# Fitting a nanobody to the C-terminal domain of Cactin

The target, a eukaryotic protein containing the splicing factor Cactin C-terminal domain: MLRQHYGWEEKYRPRKPRFFNRVRTCYFWNKYNQTHYDHDNPPPKIVQGYKFNIFYPDLIDKTKTPTWTLEPSDTPDTIIVRFHAGPPYEDVAFKVLNREWHLERFRGFRNVFDRGIMQLYFSFKKYCYRR

The starting binder, a 116-residue nanobody: EVQLVESGGGLVQAGGSLGLSCSASGLTVSTSNSGWYRQAPGKQREFVARISSDGNTNYADTVKGRFTISRDNAKNTVYLQMNSLKPEDTAVYYCSSVASRIKAYWGQGTLVTVSS

Modelled complex:
Amino acid sequence: MLRQHYGWEEKYRPRKPRFFNRVRTCYFWNKYNQTHYDHDNPPPKIVQGYKFNIFYPDLIDKTKTPTWTLEPSDTPDTIIVRFHAGPPYEDVAFKVLNREWHLERFRGFRNVFDRGIMQLYFSFKKYCYRR
Amino acid sequence: EVQLVESGGGLVQAGGSLGLSCSASGLTVSTSNSGWYRQAPGKQREFVARISSDGNTNYADTVKGRFTISRDNAKNTVYLQMNSLKPEDTAVYYCSSVASRIKAYWGQGTLVTVSS
Repeated sequence: MLRQHYGWEEKYRPRKPRFFNRVRTCYFWNKYNQTHYDHDNPPPKIVQGYKFNIFYPDLIDKTKTPTWTLEPSDTPDTIIVRFHAGPPYEDVAFKVLNREWHLERFRGFRNVFDRGIMQLYFSFKKYCYRR
Repeated sequence: EVQLVESGGGLVQAGGSLGLSCSASGLTVSTSNSGWYRQAPGKQREFVARISSDGNTNYADTVKGRFTISRDNAKNTVYLQMNSLKPEDTAVYYCSSVASRIKAYWGQGTLVTVSS
């Protein structure tokens, strides 16, 4: 990631937030795997989504909610998720698979900032069964 | 269906200028984060320029001051103006856009060749 110049950096020393992220997985049930594996002998797992937890305990303006944006990556099969919180925190960005997301809460989508923790959880559409 | 189509590539002399266009359908450029990327033979694809939905732009250090990204929301098109071209700018240039929490889409690329 290129070093960003922040308009507030003369007043506040920029720093990176801490984070604790997880990858969601599921069993890869395509047509071939359905005939070669079963419930007791499942196929390999594949990436099905992500859980981002970014910690912003010292955010100068505690009334502002961190945001995130999506931008193209350097490869077609990945996409960049960039988190924007403001001073004193630098942006942080993560490369994820370039797949459409489920945006429904009952499918595990979570987009919440609470008690200094930004949570973005999502799962990909069209997965766990193919062909 | 989303489609991005690049145009404007070609052969140009070092020091010259060339304008690239990326015409979009199936997504709206004004609400997308769009960018230009390039890939020289045998090299990894690299970032060139980005324009976010709010109009903010960013450039790779290797092109700052020479390249300008812009868009025309009425034509649903993203542009890359390339000035002071160098042989090192020779590559296939790709347009990419991300619409509102959807995946990234890519064009097929347009070749730019800069002769010395």

The site centers on a target strand running from Trp68 to Pro72, with Ile79 nearby and loops around Pro76 and Asn98 to Leu103. The nanobody meets it with its framework and its three binding loops, CDR1, CDR2 and CDR3. Numbering is sequential along each chain and follows no antibody scheme.

All structures and outcomes here come from computation, not measurement. Each step edits the best design so far, called the parent.

## CDR3 and its neighbors

Q: What happens with histidine in place of Arg50 and leucine in place of Asn58 in CDR2, plus histidine in place of Lys103 in CDR3?

A: The design is predicted to bind far more weakly. In the parent, Arg50 forms a salt bridge with target Glu71, and Lys103 lies against target Asn98, Arg99 and Glu100. Histidine, shorter and mostly neutral, may serve neither role, though the variant cannot be placed reliably.

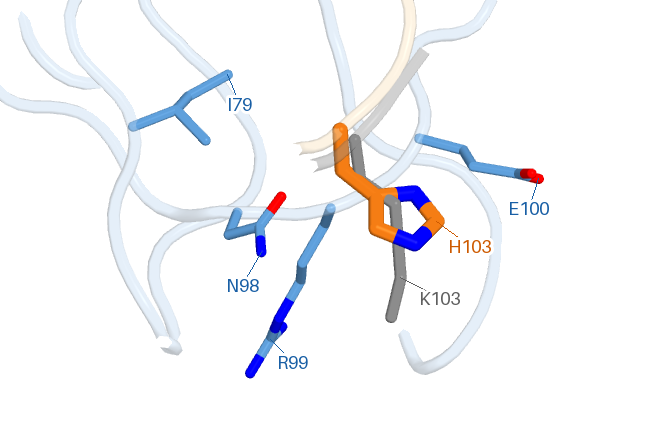
Histidine in place of Lys103 near target Asn98, Arg99 and Glu100, with the old side chain gray, the new orange and the target blue. The close-ups each come from a single predicted structure, whose polar contacts are dashed; the discussion ignores those that don't recur across predictions.

Q: How about tyrosine in place of Ser96 and glycine in place of Ala104, at opposite ends of CDR3?

A: This ranks lower, with no dependable binding arrangement. Ser96 rests on target Pro72, where a ring may not fit. Ala104 touches target Ile79 and hydrogen-bonds through its backbone to target Asn98; glycine could loosen that segment.

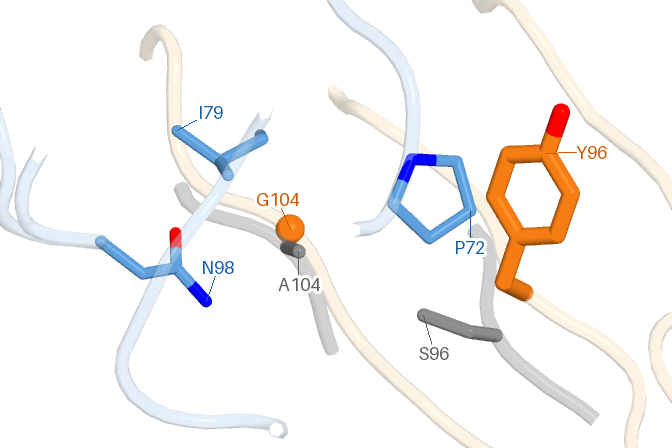
Tyrosine in place of Ser96 and glycine in place of Ala104, with target Pro72, Ile79 and Asn98.

Q: What of histidine in place of Arg50, glutamine in place of Ser97 and methionine in place of Arg101?

A: These edits are predicted to weaken binding. Ser97 only grazes target Pro72, while Arg101 leans on target Trp68. Losing Arg50's salt bridge is a plausible cause, but the new contacts are uncertain.

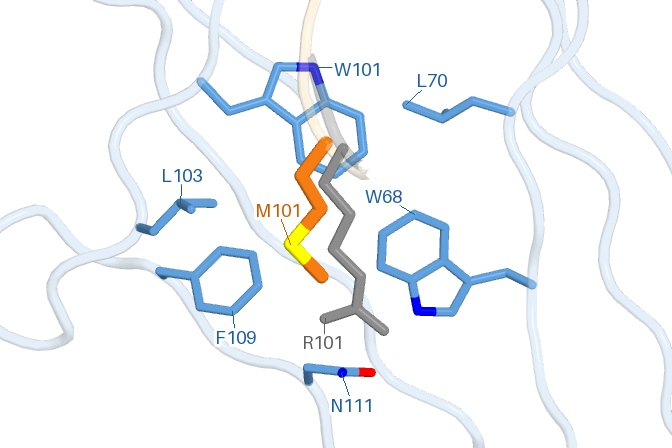
Methionine in place of Arg101, near target Trp68, Leu70 and Trp101.

Q: And glycine in place of Asn58 with serine in place of Lys103?

A: The pair ranks lower, and its position on the target is unclear. Asn58 has no lasting contact, so suspicion falls on shortening Lys103, which reaches along target residues 98 to 100.

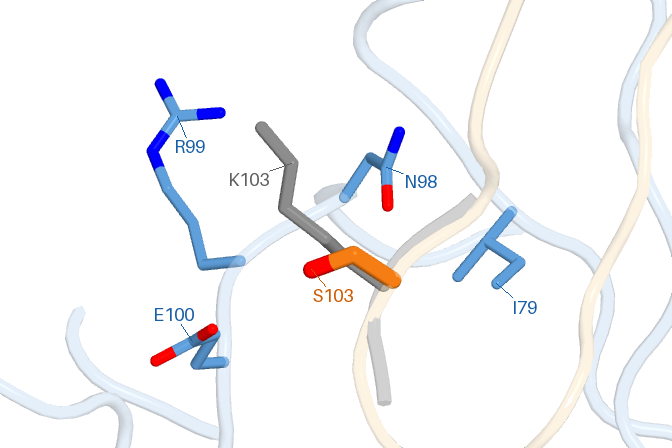
Serine in place of Lys103, beside target Asn98, Arg99 and Glu100.

Q: What does CDR3 do with isoleucine in place of Arg101 and glycine in place of Lys103?

A: The combination is predicted to destabilize the complex greatly. No trustworthy arrangement emerges, perhaps because the contacts with target Trp68 and the target's Asn98 loop are disturbed together.

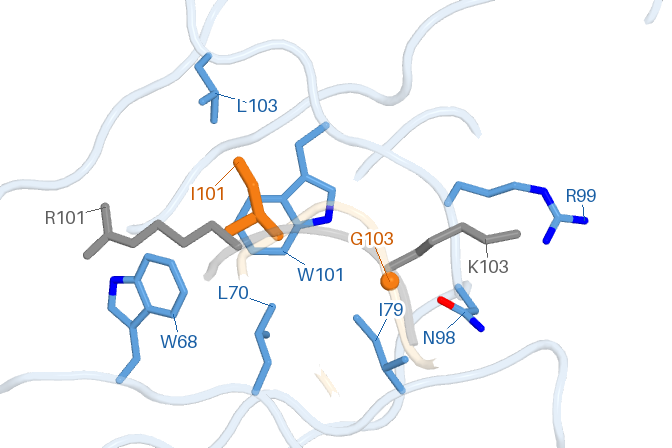
Isoleucine in place of Arg101 and glycine in place of Lys103, with target Trp68, Asn98 and Arg99.

Q: What about tyrosine in place of Ile102 and asparagine in place of Tyr105?

A: Predicted binding is about the same, and the parent stays. Position 102 trades contact with target Glu100 for target Leu103, while position 105 gives up only a faint touch on that glutamate.

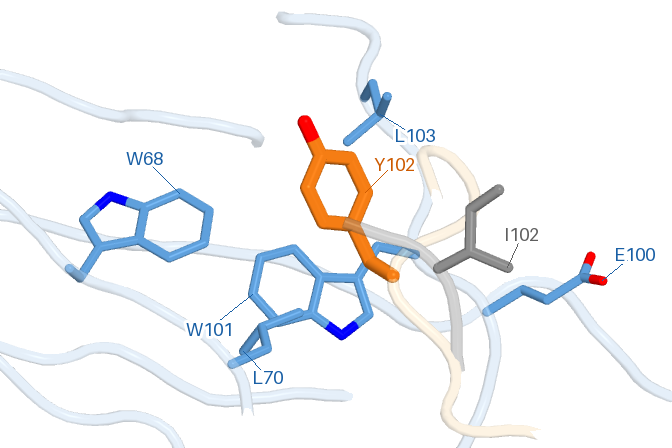
Tyrosine in place of Ile102, near target Glu100 and Leu103.

## The target strand and the tryptophan patch

Q: What follows from lysine in place of Asn33 in CDR1, phenylalanine in place of Tyr59 in CDR2 and leucine in place of Ala104?

A: The design ranks far lower and has no clear placement. Asn33 hydrogen-bonds to the backbone of target Leu70 and Ala104 sits against target Ile79, so longer side chains may crowd both spots. Tyr59 has no steady contact.

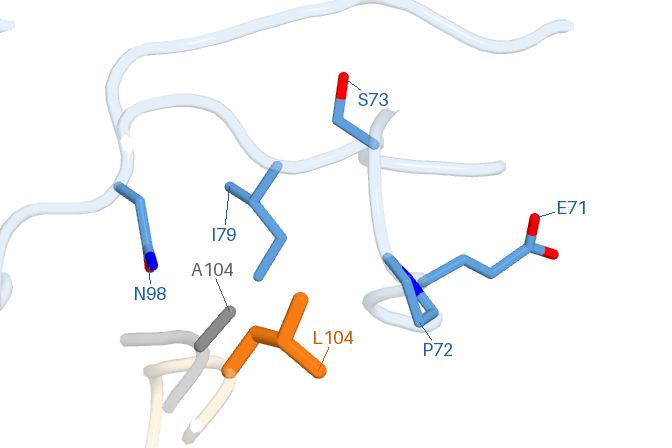
Leucine in place of Ala104, near target Pro72, Ile79 and Asn98.

Q: How about tyrosine in place of Ser52 in CDR2, with leucine in place of Ser100 and glycine in place of Arg101 in CDR3?

A: This design is predicted to bind far more tightly and becomes the parent. Neither serine holds a steady contact, whereas Tyr52 rests against target Glu71 and hydrogen-bonds to it, and Leu100 settles on target Trp68, Trp101 and Leu103. Covering that hydrophobic patch probably helps, though no edit is isolated. Gly101 gives up the arginine's contact with target Trp68 and may make room for the leucine. Binder Val98 and Ala104 both slip off target Ile79.

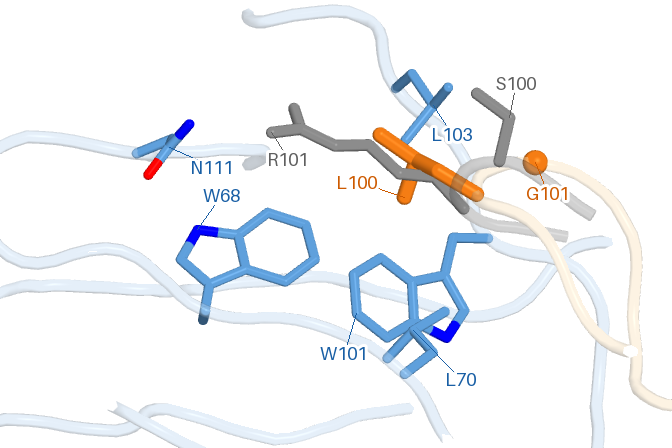
Leucine in place of Ser100 and glycine in place of Arg101, with target Trp68, Trp101 and Leu103.

Q: What comes of glutamate in place of Ser96 and proline in place of Gly101?

A: Predicted binding weakens sharply, leaving no reliable geometry. Glutamate may force a charge against target Pro72. Gly101 only brushes target Glu100 and Leu103, but proline could distort the backbone beside binder Leu100.

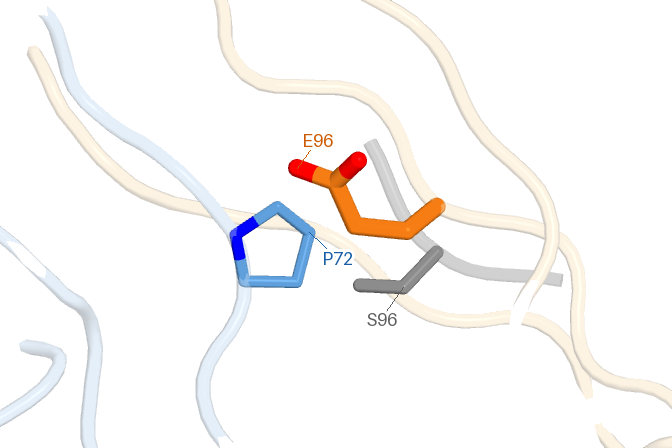
Glutamate in place of Ser96, beside target Pro72.

Q: And serine in place of both Ala99 and Leu100?

A: The result ranks lower. Neither serine keeps a steady contact. Ala99 only skims target Leu70, so the likelier cost is losing leucine from the hydrophobic patch, which a small polar side chain covers poorly.

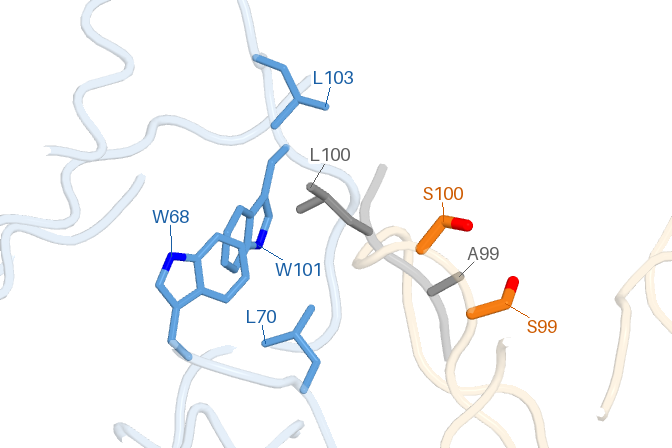
Serine in place of Ala99 and Leu100, with target Trp68, Leu70, Trp101 and Leu103.

Q: What about threonine in place of Asn33 and lysine in place of Asn58?

A: The pair is predicted to strengthen binding, and both edits carry forward. Thr33 drops asparagine's hydrogen bond to target Thr69, keeps the one to the backbone of target Leu70 and adds packing against target Glu71. Lys58 just reaches target Gln4. Binder Tyr52 now also touches target Thr69, and Val98 regains target Ile79, suggesting a closer fit along the strand.

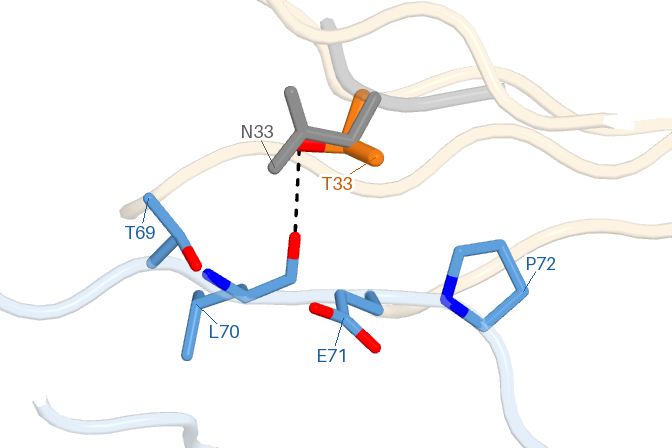
Threonine in place of Asn33, along target Thr69 to Pro72.

## The interface center and its rim

Q: What happens with tryptophan in place of both Val98 and Leu100, plus tyrosine in place of Lys103?

A: These edits are predicted to destabilize the complex severely. Val98 nests among target Leu70, Glu71, Pro72 and Ile79, and the other two residues already lie against the target. Three large aromatics may overfill the space, although their placement is unresolved.

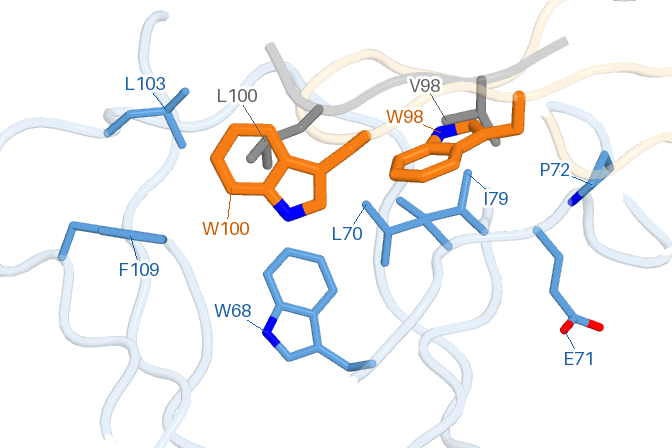
Tryptophan in place of Val98 and Leu100, with target Trp68, Leu70, Pro72 and Ile79.

Q: What of serine in place of Tyr52, serine in place of Ala99 and arginine in place of Gly101?

A: This ranks far lower. Ser52 loses tyrosine's contacts with target Thr69 and Glu71, and Ser99 holds none. CDR3 also rearranges: Arg101 meets target Glu100 and Ile102 moves onto target Leu70 and Trp101, while Leu100 leaves both target tryptophans and Val98 leaves target Ile79. The new contacts apparently do not compensate.

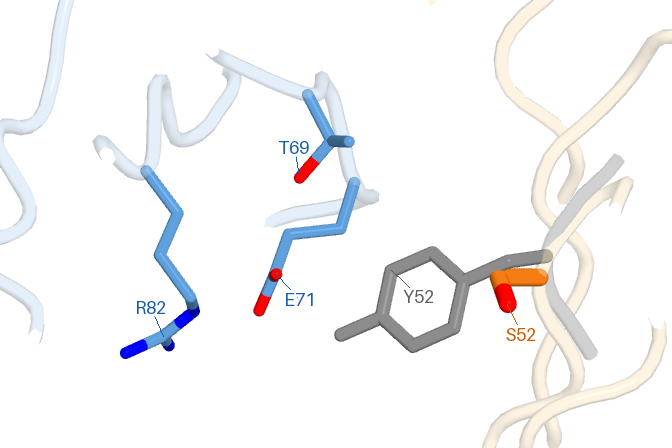
Serine in place of Tyr52, near target Thr69, Glu71 and Arg82.

Q: How do phenylalanine in place of Val98, arginine in place of Lys103 and phenylalanine in place of Tyr105 fare?

A: The nanobody is predicted to bind much more weakly, with no settled orientation. Arginine keeps the charge beside target Asn98 and Arg99, and Tyr105 has no steady contact to lose. Crowding at binder position 98 is therefore a reasonable guess.

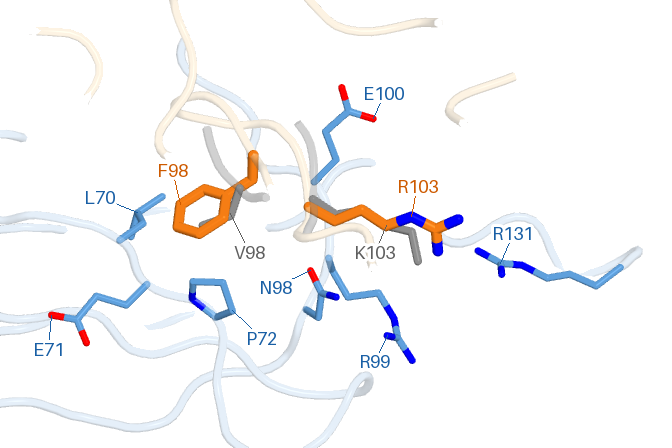
Phenylalanine in place of Val98 and arginine in place of Lys103, with target Leu70 to Pro72 and Asn98 to Glu100.

Q: And tryptophan in place of Tyr52, asparagine in place of Ser96 and serine in place of Lys103?

A: The trio ranks far lower. Trp52 and Asn96 preserve their predecessors' contacts, but Ser103 scarcely reaches target Asn98 and Arg99. Val98 loses target Ile79; in the framework, Trp106 loses target Ser73 while Tyr37 gains target Asp74. Shortening Lys103 may matter, but the contacts do not fully explain so large a drop.

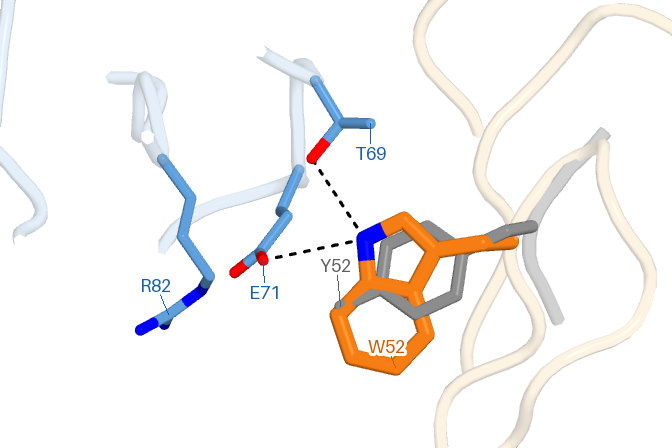
Tryptophan in place of Tyr52, near target Thr69, Glu71 and Arg82.

Q: What about arginine in place of both Leu100 and Ala104?

A: This is predicted to weaken binding greatly, and the new contacts cannot be assigned. One arginine would bring charge to the hydrophobic patch; the other may disrupt the backbone hydrogen bond to target Asn98.

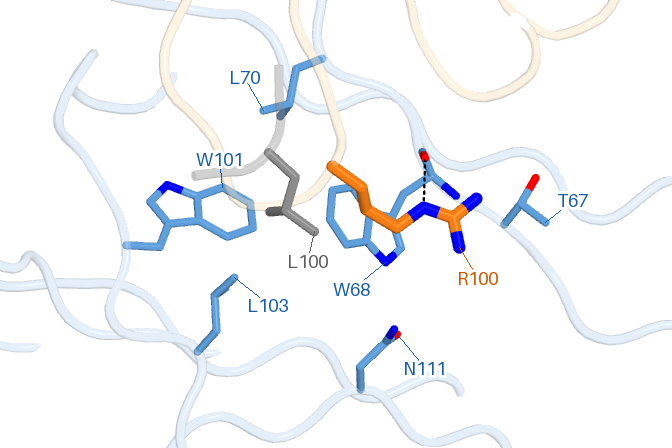
Arginine in place of Leu100, with target Trp68, Trp101 and Leu103.

Q: What follows from glutamate in place of Ala99 and threonine in place of Ile102?

A: The design ranks about level, so the parent stays. Glu99 skims target Leu70 as alanine does, and Thr102 picks up only glancing contact with target Arg99 and Glu100. Val98 loses target Ile79 without an evident net cost.

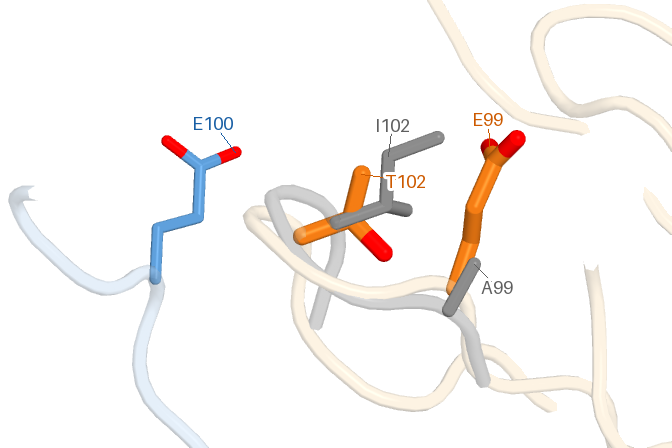
Glutamate in place of Ala99 and threonine in place of Ile102, near target Glu100.

## The whole interface

The best design overall: EVQLVESGGGLVQAGGSLGLSCSASGLTVSTSTSGWYRQAPGKQREFVARIYSDGNTKYADTVKGRFTISRDNAKNTVYLQMNSLKPEDTAVYYCSSVALGIKAYWGQGTLVTVSS

It carries Thr33, Tyr52, Lys58, Leu100 and Gly101 and ranks far higher than the start, with moderate confidence in its predicted interface.

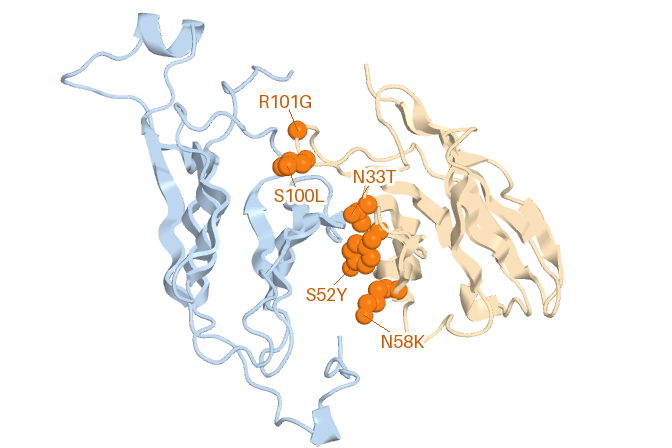
The final complex, with the target pale blue, the binder pale orange and side chains that differ from the start as orange spheres.

Along the target strand, the predictions favor a compact hydrogen-bonding residue at binder position 33, with Arg50's positive charge and Tyr52's ring and hydroxyl meeting target Glu71, even though Arg50 also lies near the like-charged target Arg82. Small Ser96 and Val98, with framework aromatics Tyr37 and Trp106, cover the region around target Pro72 and Pro76.

Further along CDR3, they favor a medium-sized hydrophobic residue at 100 for the target's tryptophan patch, glycine beside it, and a long Lys103 and small Ala104 against the target's Asn98 loop. Binder positions 99, 102 and 105 appear more tolerant.

Because the edits come in groups, these preferences are inferences. The predictions favor avoiding extra bulk at binder positions 96, 98 and 104, polar or oversized residues at 100, and replacements for Arg50 or Lys103.